# Fitting a nanobody to a plasmid stabilization system protein

How do you bind a surface where charges and greasy side chains sit side by side? Our target, a plasmid stabilization system protein from Pseudomonadota, offers helices in which arginines and acidic residues mingle with hydrophobic ones, next to a strand bearing a tryptophan. Any polar group we cover gives up water, and the interface has to pay for that.

All the structures and binding outcomes here are predictions, with no measurements behind them.

Here is the target: MRLLWRPSAEEDRRAIFLYIATDNIAAAEALDDRIASCARQLLDFPGSGREGRISNTRELVIPGTRYLIVYSASQETTEIIRVLHTAQKWPPDEDSPEN

And here is the starting nanobody: QVQLVESGGGSVQAGGSLRLSCAASGNLSDFDFVGWFRQAPGKEREGVAALETSDGYTYYADSVKGRFTVSLDNAKNTVYLQMNSLKPEDTALYYCAAYTYRRVGDDGDYERVSYWGQGTQVTVSA

The predicted pose of the binder on its target:
Amino acid sequence: MRLLWRPSAEEDRRAIFLYIATDNIAAAEALDDRIASCARQLLDFPGSGREGRISNTRELVIPGTRYLIVYSASQETTEIIRVLHTAQKWPPDEDSPEN
Amino acid sequence: QVQLVESGGGSVQAGGSLRLSCAASGNLSDFDFVGWFRQAPGKEREGVAALETSDGYTYYADSVKGRFTVSLDNAKNTVYLQMNSLKPEDTALYYCAAYTYRRVGDDGDYERVSYWGQGTQVTVSA
């Protein structure tokens, strides 16, 4: 089982880190470490997220934060697609194909 | 290993200016962002200014906007912090830091790597 980061997720992670670091470097590091840890745990527990709003994806809320990981999993690979700041997108916009 | 060495700190009266330099032993353009952080006595370290190396986009703490400017000279492999209109509240130990993310192994994880300088003291007297 391999963990892959899509370029969009890499960009999300960097942007989140920089945004928080200007206010609180310790908090930025802690959140970034938490994101990485949750993504690694999906190697062992790929079904721990819920069904994603995008077909063939899943979403894992990072405990204790307002962030979630959008990912897909196969027998060989877990791919991290996005890391999003959202408490809520429930329900998603059914007419929007984006995201 | 990358070493970051700050210089340009010192004592100045309120309203004055200083320019900090951070020379790197490695190529700063290999990092995702570089920036300046500070720690005043009895306080936690806080962000001051940062720059994304790919496009030069800059970030500033609200307390320094309009007074400080961060810039990168790739040819000299040096990041600068121009500090104008200094206030006693700017007194702190100023650190340079560089951050990058890299893939581990062939298809491995995506990890954050950071390097920090030892700091340069800025003291602003009333």

Numbering runs sequentially along each chain, not by an antibody scheme. We compare each mutant with the parent sequence, meaning the best design so far.

## Early CDR3 against the target's helices

We begin with Y101->R, which is predicted to weaken binding greatly. In the parent sequence, this CDR3 tyrosine lies against target R13, R14 and D32, and hydrogen-bonds to that aspartate. With arginine, the nanobody cannot be placed reliably, so we have no new contacts to read. Plausibly, losing the ring and bringing a positive charge beside the target's arginines is too costly.

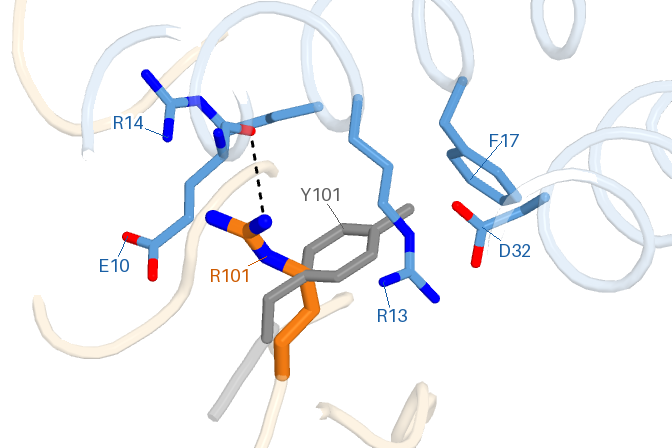
Y101->R is shown with the old side chain in gray, the new in orange, and target E10, R13, R14, F17 and D32 in blue. These views use one predicted model apiece and draw its polar contacts as dashes; a bond that most other predictions lack is treated as absent in the text.

The double mutant Y99->I/Y101->F outperforms the parent sequence in silico. Isoleucine 99 still touches target F17 but gives up the tyrosine's hydrogen bond to E29. Phenylalanine 101 loses the hydrogen bond to target D32, stays against R13, R14 and D32, and adds F17. A more hydrophobic cover over F17 may be worth more than the hydroxyls, although we cannot divide the credit. Both replacements are carried forward.

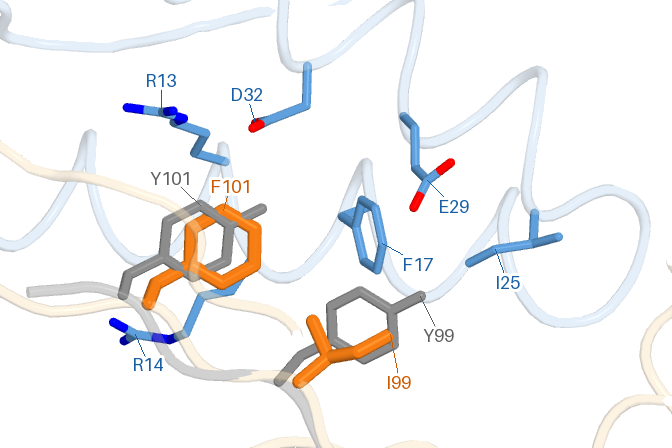
Y99->I/Y101->F is shown with target R13, R14, F17, I25, E29 and D32.

With I99->H, predicted binding is weaker. Histidine meets target F17 just as isoleucine does. Elsewhere, framework residues F37 and R45 gain contact with target A21 and I25, respectively, while binder D109 loses a hydrogen bond to target W5. The polar imidazole is probably a poorer neighbor for this hydrophobic spot, and isoleucine stays.

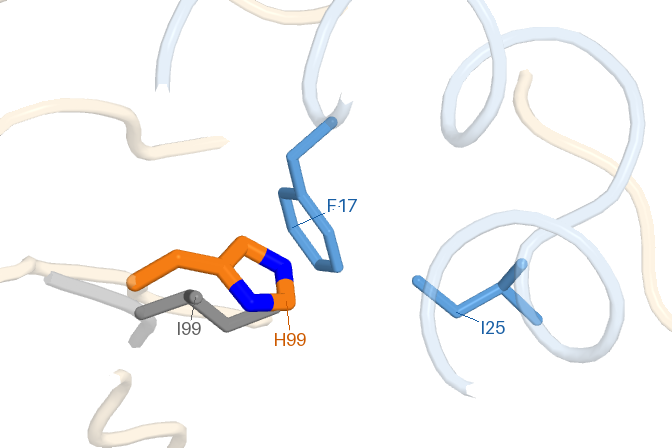
I99->H appears beside target F17 and I25.

## Later CDR3, from target W5 to the acidic patch

Further along the loop, Y110->S brings a predicted loss. The tyrosine rests on target W5 and E10, hydrogen-bonds to R14, and makes a backbone hydrogen bond to R13. Serine keeps the backbone bond and the W5 contact, but loses E10 and R14. It seems too small to cover this surface, even though binder R45 picks up target I25.

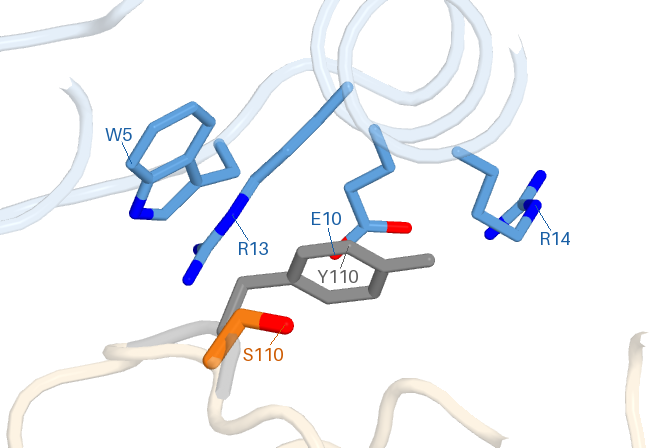
Y110->S is drawn with target W5, E10, R13 and R14.

At the same position, Y110->I is predicted to strengthen binding. Isoleucine also gives up the bond to target R14, yet it stays against both W5 and E10 and keeps the backbone bond to R13. So the R14 bond looks dispensable if a nonpolar side chain covers the indole and, presumably, the glutamate's carbon stem.

The framework may contribute too: binder F37 and R45 now meet target A21 and I25, and binder E44 hydrogen-bonds to target N24, while Y59 in CDR2 leaves target T22. I110 joins the parent sequence.

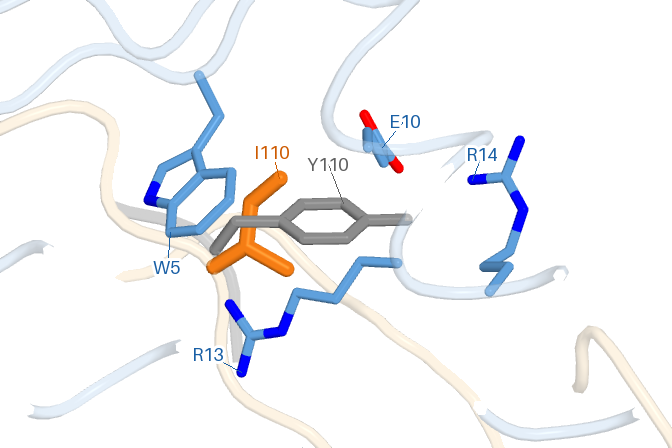
Y110->I is drawn with target W5, E10, R13 and R14.

Now take S114->D, which underperforms in silico. The serine has no lasting contact with the target, whereas aspartate puts a negative charge near target E29. The binder's own D32 gains a salt bridge to target R14 and Y59 returns to target T22, but framework hydrogen bonds to target N24 and T22 disappear. Repulsion is the likely culprit: even a position without a partner feels nearby charge. We keep serine.

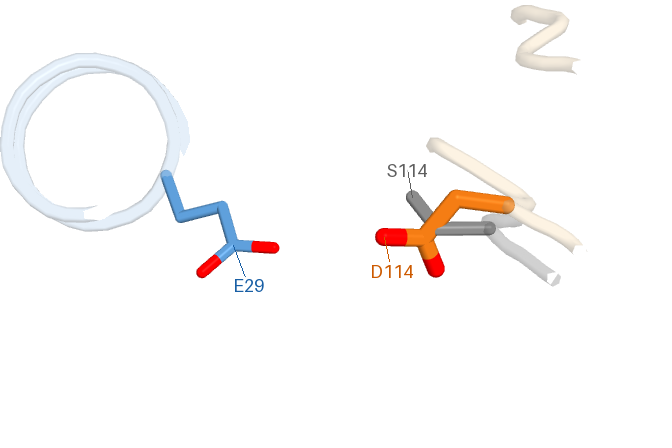
S114->D appears with target E29.

For I110->K, the predicted loss is large. Lysine retains the contact with target W5 and the backbone bond to R13, and exchanges isoleucine's packing against E10 for a salt bridge. Binder D109 also loses its bond to target W5. Why would a charge pair fail to help? It may not repay the cost of stripping water from lysine, especially with target R13 close by.

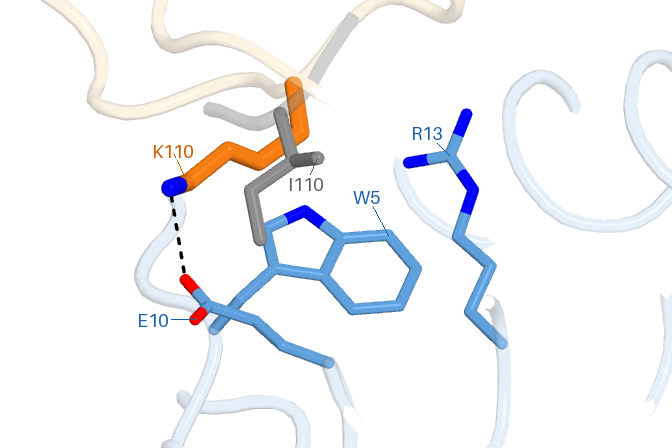
I110->K is shown among target W5, E10 and R13.

The replacement I110->Q is predicted to be damaging. Glutamine lies on target W5 and E10 as isoleucine does, but the backbone bond to R13 goes, along with the bond from binder D109 to target W5. Reaching the same neighbors is apparently not enough when the side chain ends in a polar amide.

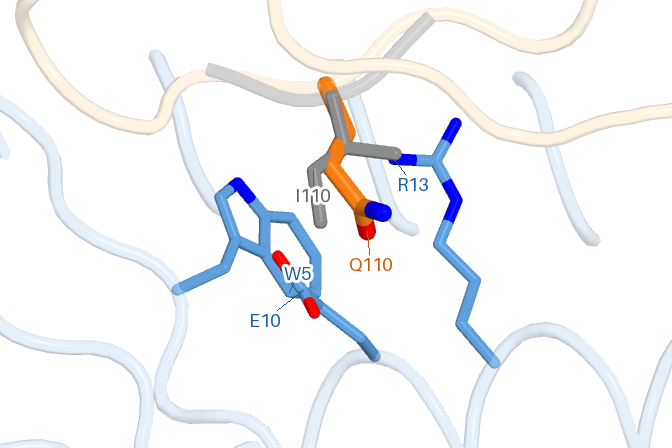
I110->Q is shown among target W5, E10 and R13.

Pair the replacements I110->E/R112->F, and predicted binding is far weaker. In the parent sequence, binder R112 stretches over target F17, E29 and D32 and forms salt bridges with target D32 and D33. The mutant yields no trustworthy arrangement of the complex. Phenylalanine cannot make those bridges, and glutamate at 110 would face target E10, so either change, or both, could be responsible.

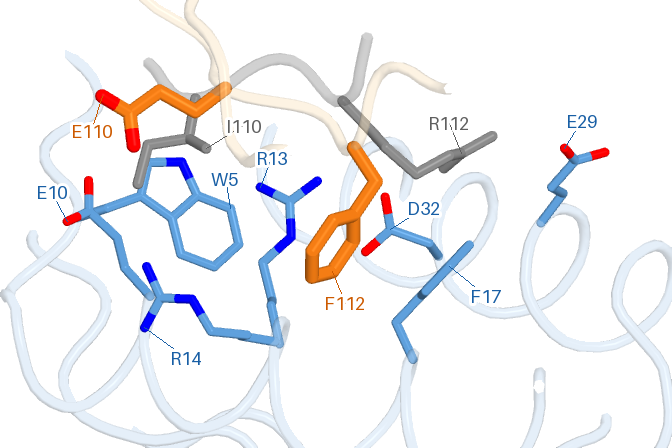
I110->E/R112->F is drawn with target W5, E10, R13, R14, F17, E29 and D32.

The mutant I110->H underperforms by a wide margin in silico. Histidine preserves isoleucine's contacts with target W5, E10 and R13, and even adds a hydrogen bond to E10. In the framework, F37 leaves target A21, and G47 loses its backbone bond with target T22. The local contacts do not explain so large a drop, though burying a polar ring may contribute.

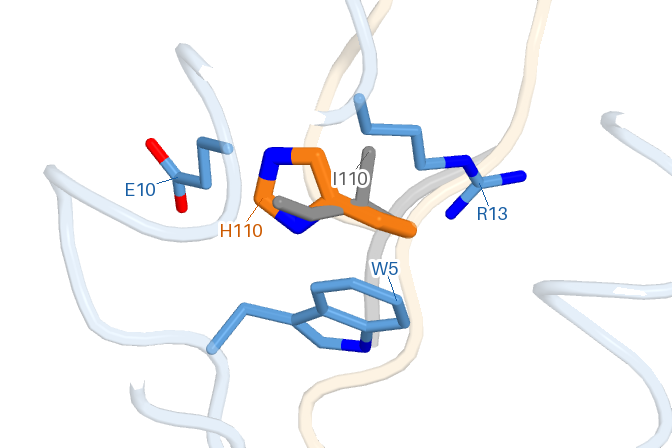
I110->H appears beside target W5, E10 and R13.

What about I110->T? It is predicted to weaken binding. Threonine branches like isoleucine and keeps target W5 and the backbone bond to R13, but it hydrogen-bonds to E10 in place of packing against it. Taken together, these variants suggest that nonpolar bulk serves this position better than polar bonding to E10. Isoleucine remains.

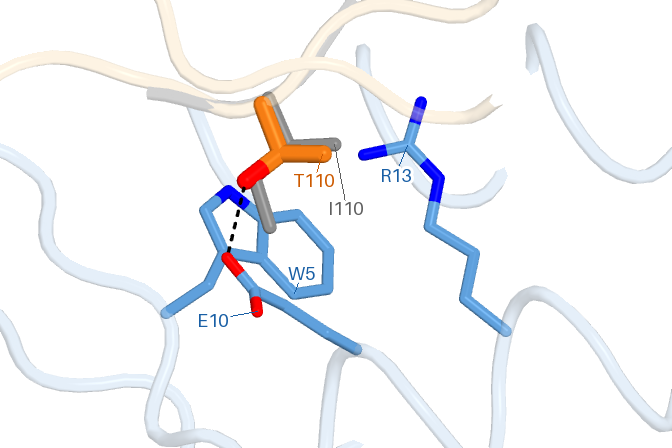
I110->T appears beside target W5, E10 and R13.

## The middle of CDR3 and its flanks, near the target's strand

The replacement D109->N is predicted to be tolerated, with essentially no change. Aspartate hydrogen-bonds to target W5 and forms a salt bridge with R40, while asparagine only grazes target L3, W5 and R40. Binder G47 also loses its backbone bond with target T22. We can infer that the salt bridge contributes little overall, perhaps because water competes for both partners. The parent sequence stays as it is.

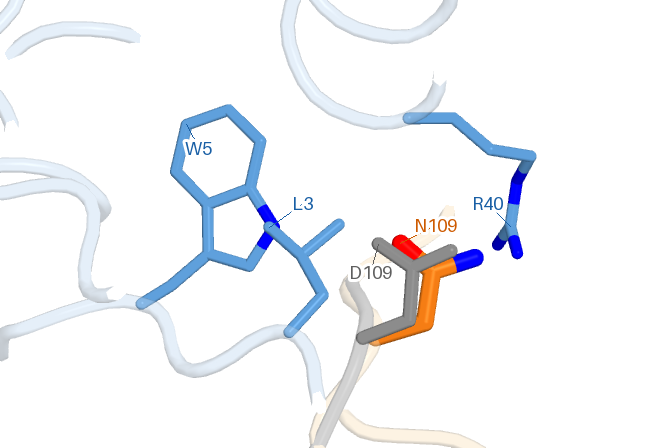
D109->N is shown with target L3, W5 and R40.

With D107->Y/R112->N, we see a large predicted loss. Position 107 goes from brushing target R2, L3 and L4 to making a backbone-to-backbone hydrogen bond with L3. At 112, asparagine offers only a hydrogen bond to target D32, surrendering arginine's salt bridges and its packing across F17, E29 and D32. Meanwhile, binder I110 gains packing against target R13, and D109 loses its bond to target W5. Removing the arginine is the likelier cause, but no mutant tests that alone.

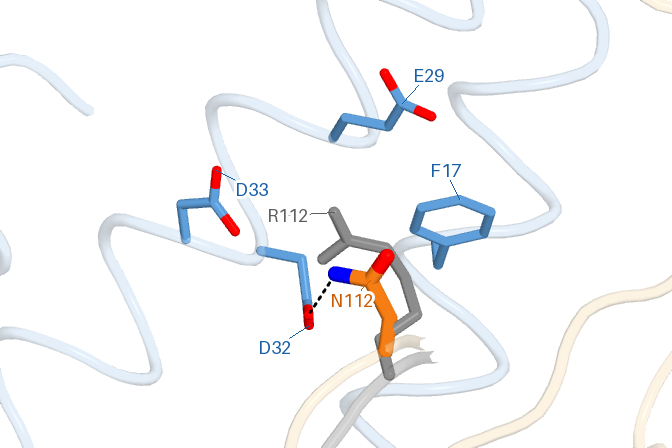
R112->N is drawn with target F17, E29, D32 and D33.

The combination R103->E/I110->Y is predicted to be severely damaging. Binder R103 forms a salt bridge with target E10 and hydrogen-bonds to the backbone of W5; glutamate instead sets one negative charge near another. Tyrosine 110 recovers its bond to target R14 and leans on R13. Binder Y59 regains target T22, but framework contacts with target A21, N24 and I25 are lost. Tyrosine already trails isoleucine in silico, so repulsion at 103 probably adds to that deficit.

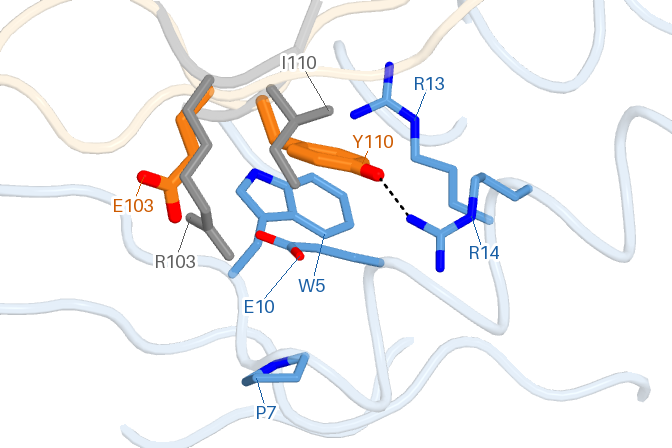
R103->E/I110->Y is shown with target W5, P7, E10, R13 and R14.

Back at 109, D109->L is predicted to be advantageous. Leucine gives up the hydrogen bond to target W5 and the salt bridge, and settles against target R40 and L43. Its neighbors engage as well: binder D107 touches target L43, and the backbone of G108 bonds to target W5. Framework R45 gains a backbone bond with target I25, while E44 loses its bond to target N24.

Since asparagine makes no real predicted difference, removing the charge is unlikely to be the explanation. The gain more plausibly comes from hydrophobic contact with L43 and the arginine's long stem. L109 is carried forward.

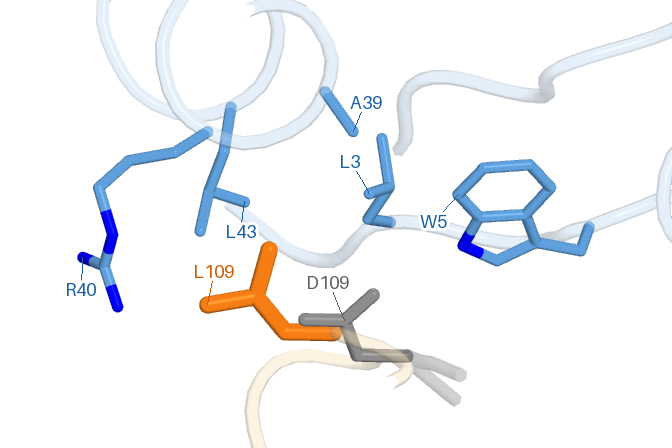
D109->L appears with target L3, W5, A39, R40 and L43.

Next door, G108->D gives weaker predicted binding. Aspartate touches target L4, but glycine's backbone bond to W5 is gone. Binder D107 loses both its backbone pairing with target L3 and its contact with L43, and R45 loses its backbone bond with target I25. Binder R103 does gain a bond to the backbone of target W5. Glycine probably permits a loop shape that fits along the strand, and we keep it.

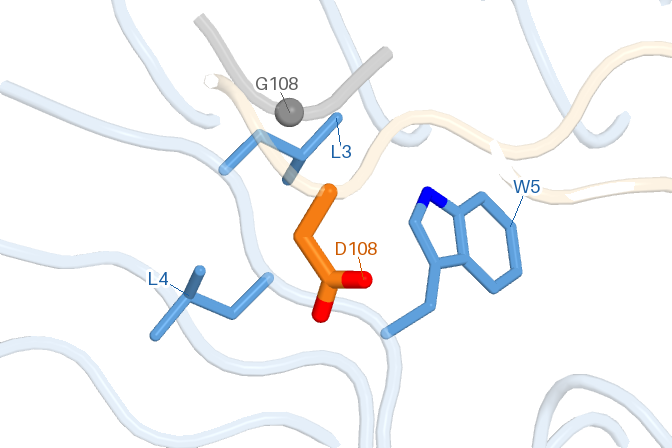
G108->D is shown with target L3, L4 and W5.

## The whole interface

The best design carries Y99->I/Y101->F/D109->L/Y110->I. Its predicted binding is far stronger than that of the starting nanobody, and its interface is modelled with confidence.

Here is its sequence: QVQLVESGGGSVQAGGSLRLSCAASGNLSDFDFVGWFRQAPGKEREGVAALETSDGYTYYADSVKGRFTVSLDNAKNTVYLQMNSLKPEDTALYYCAAITFRRVGDDGLIERVSYWGQGTQVTVSA

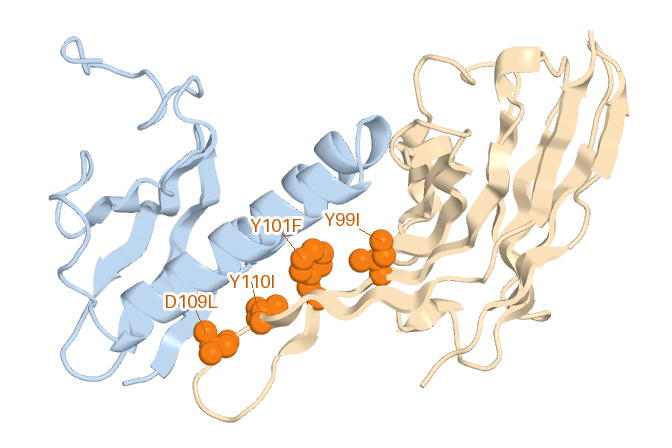
The whole final complex is shown with the target in pale blue, the binder in pale orange, and side chains that differ from the start as orange spheres.

So what does this target want? The predictions favor hydrophobic side chains in CDR3: isoleucine at 99 on target F17, phenylalanine at 101 among target R13, R14, F17 and D32, leucine at 109 against target R40 and L43, and isoleucine at 110 over target W5 and E10.

They also favor keeping binder R103 opposite target E10 and R112 opposite target D32 and D33, although that evidence comes from double mutants. Glycine at 108 suits the backbone bonding along the target's strand. Around this core, binder F33 and Y59 cover target L18, and framework F37, R45 and W116 meet target I25, though no mutant tests those positions.

The predictions argue against arginine at 101, histidine at 99, aspartate at 108, acidic side chains near target E29 and probably E10, and small, polar or charged residues at 110. On this surface, a charged neighbor does not always call for an opposite charge, because its carbon stem is also something to pack against.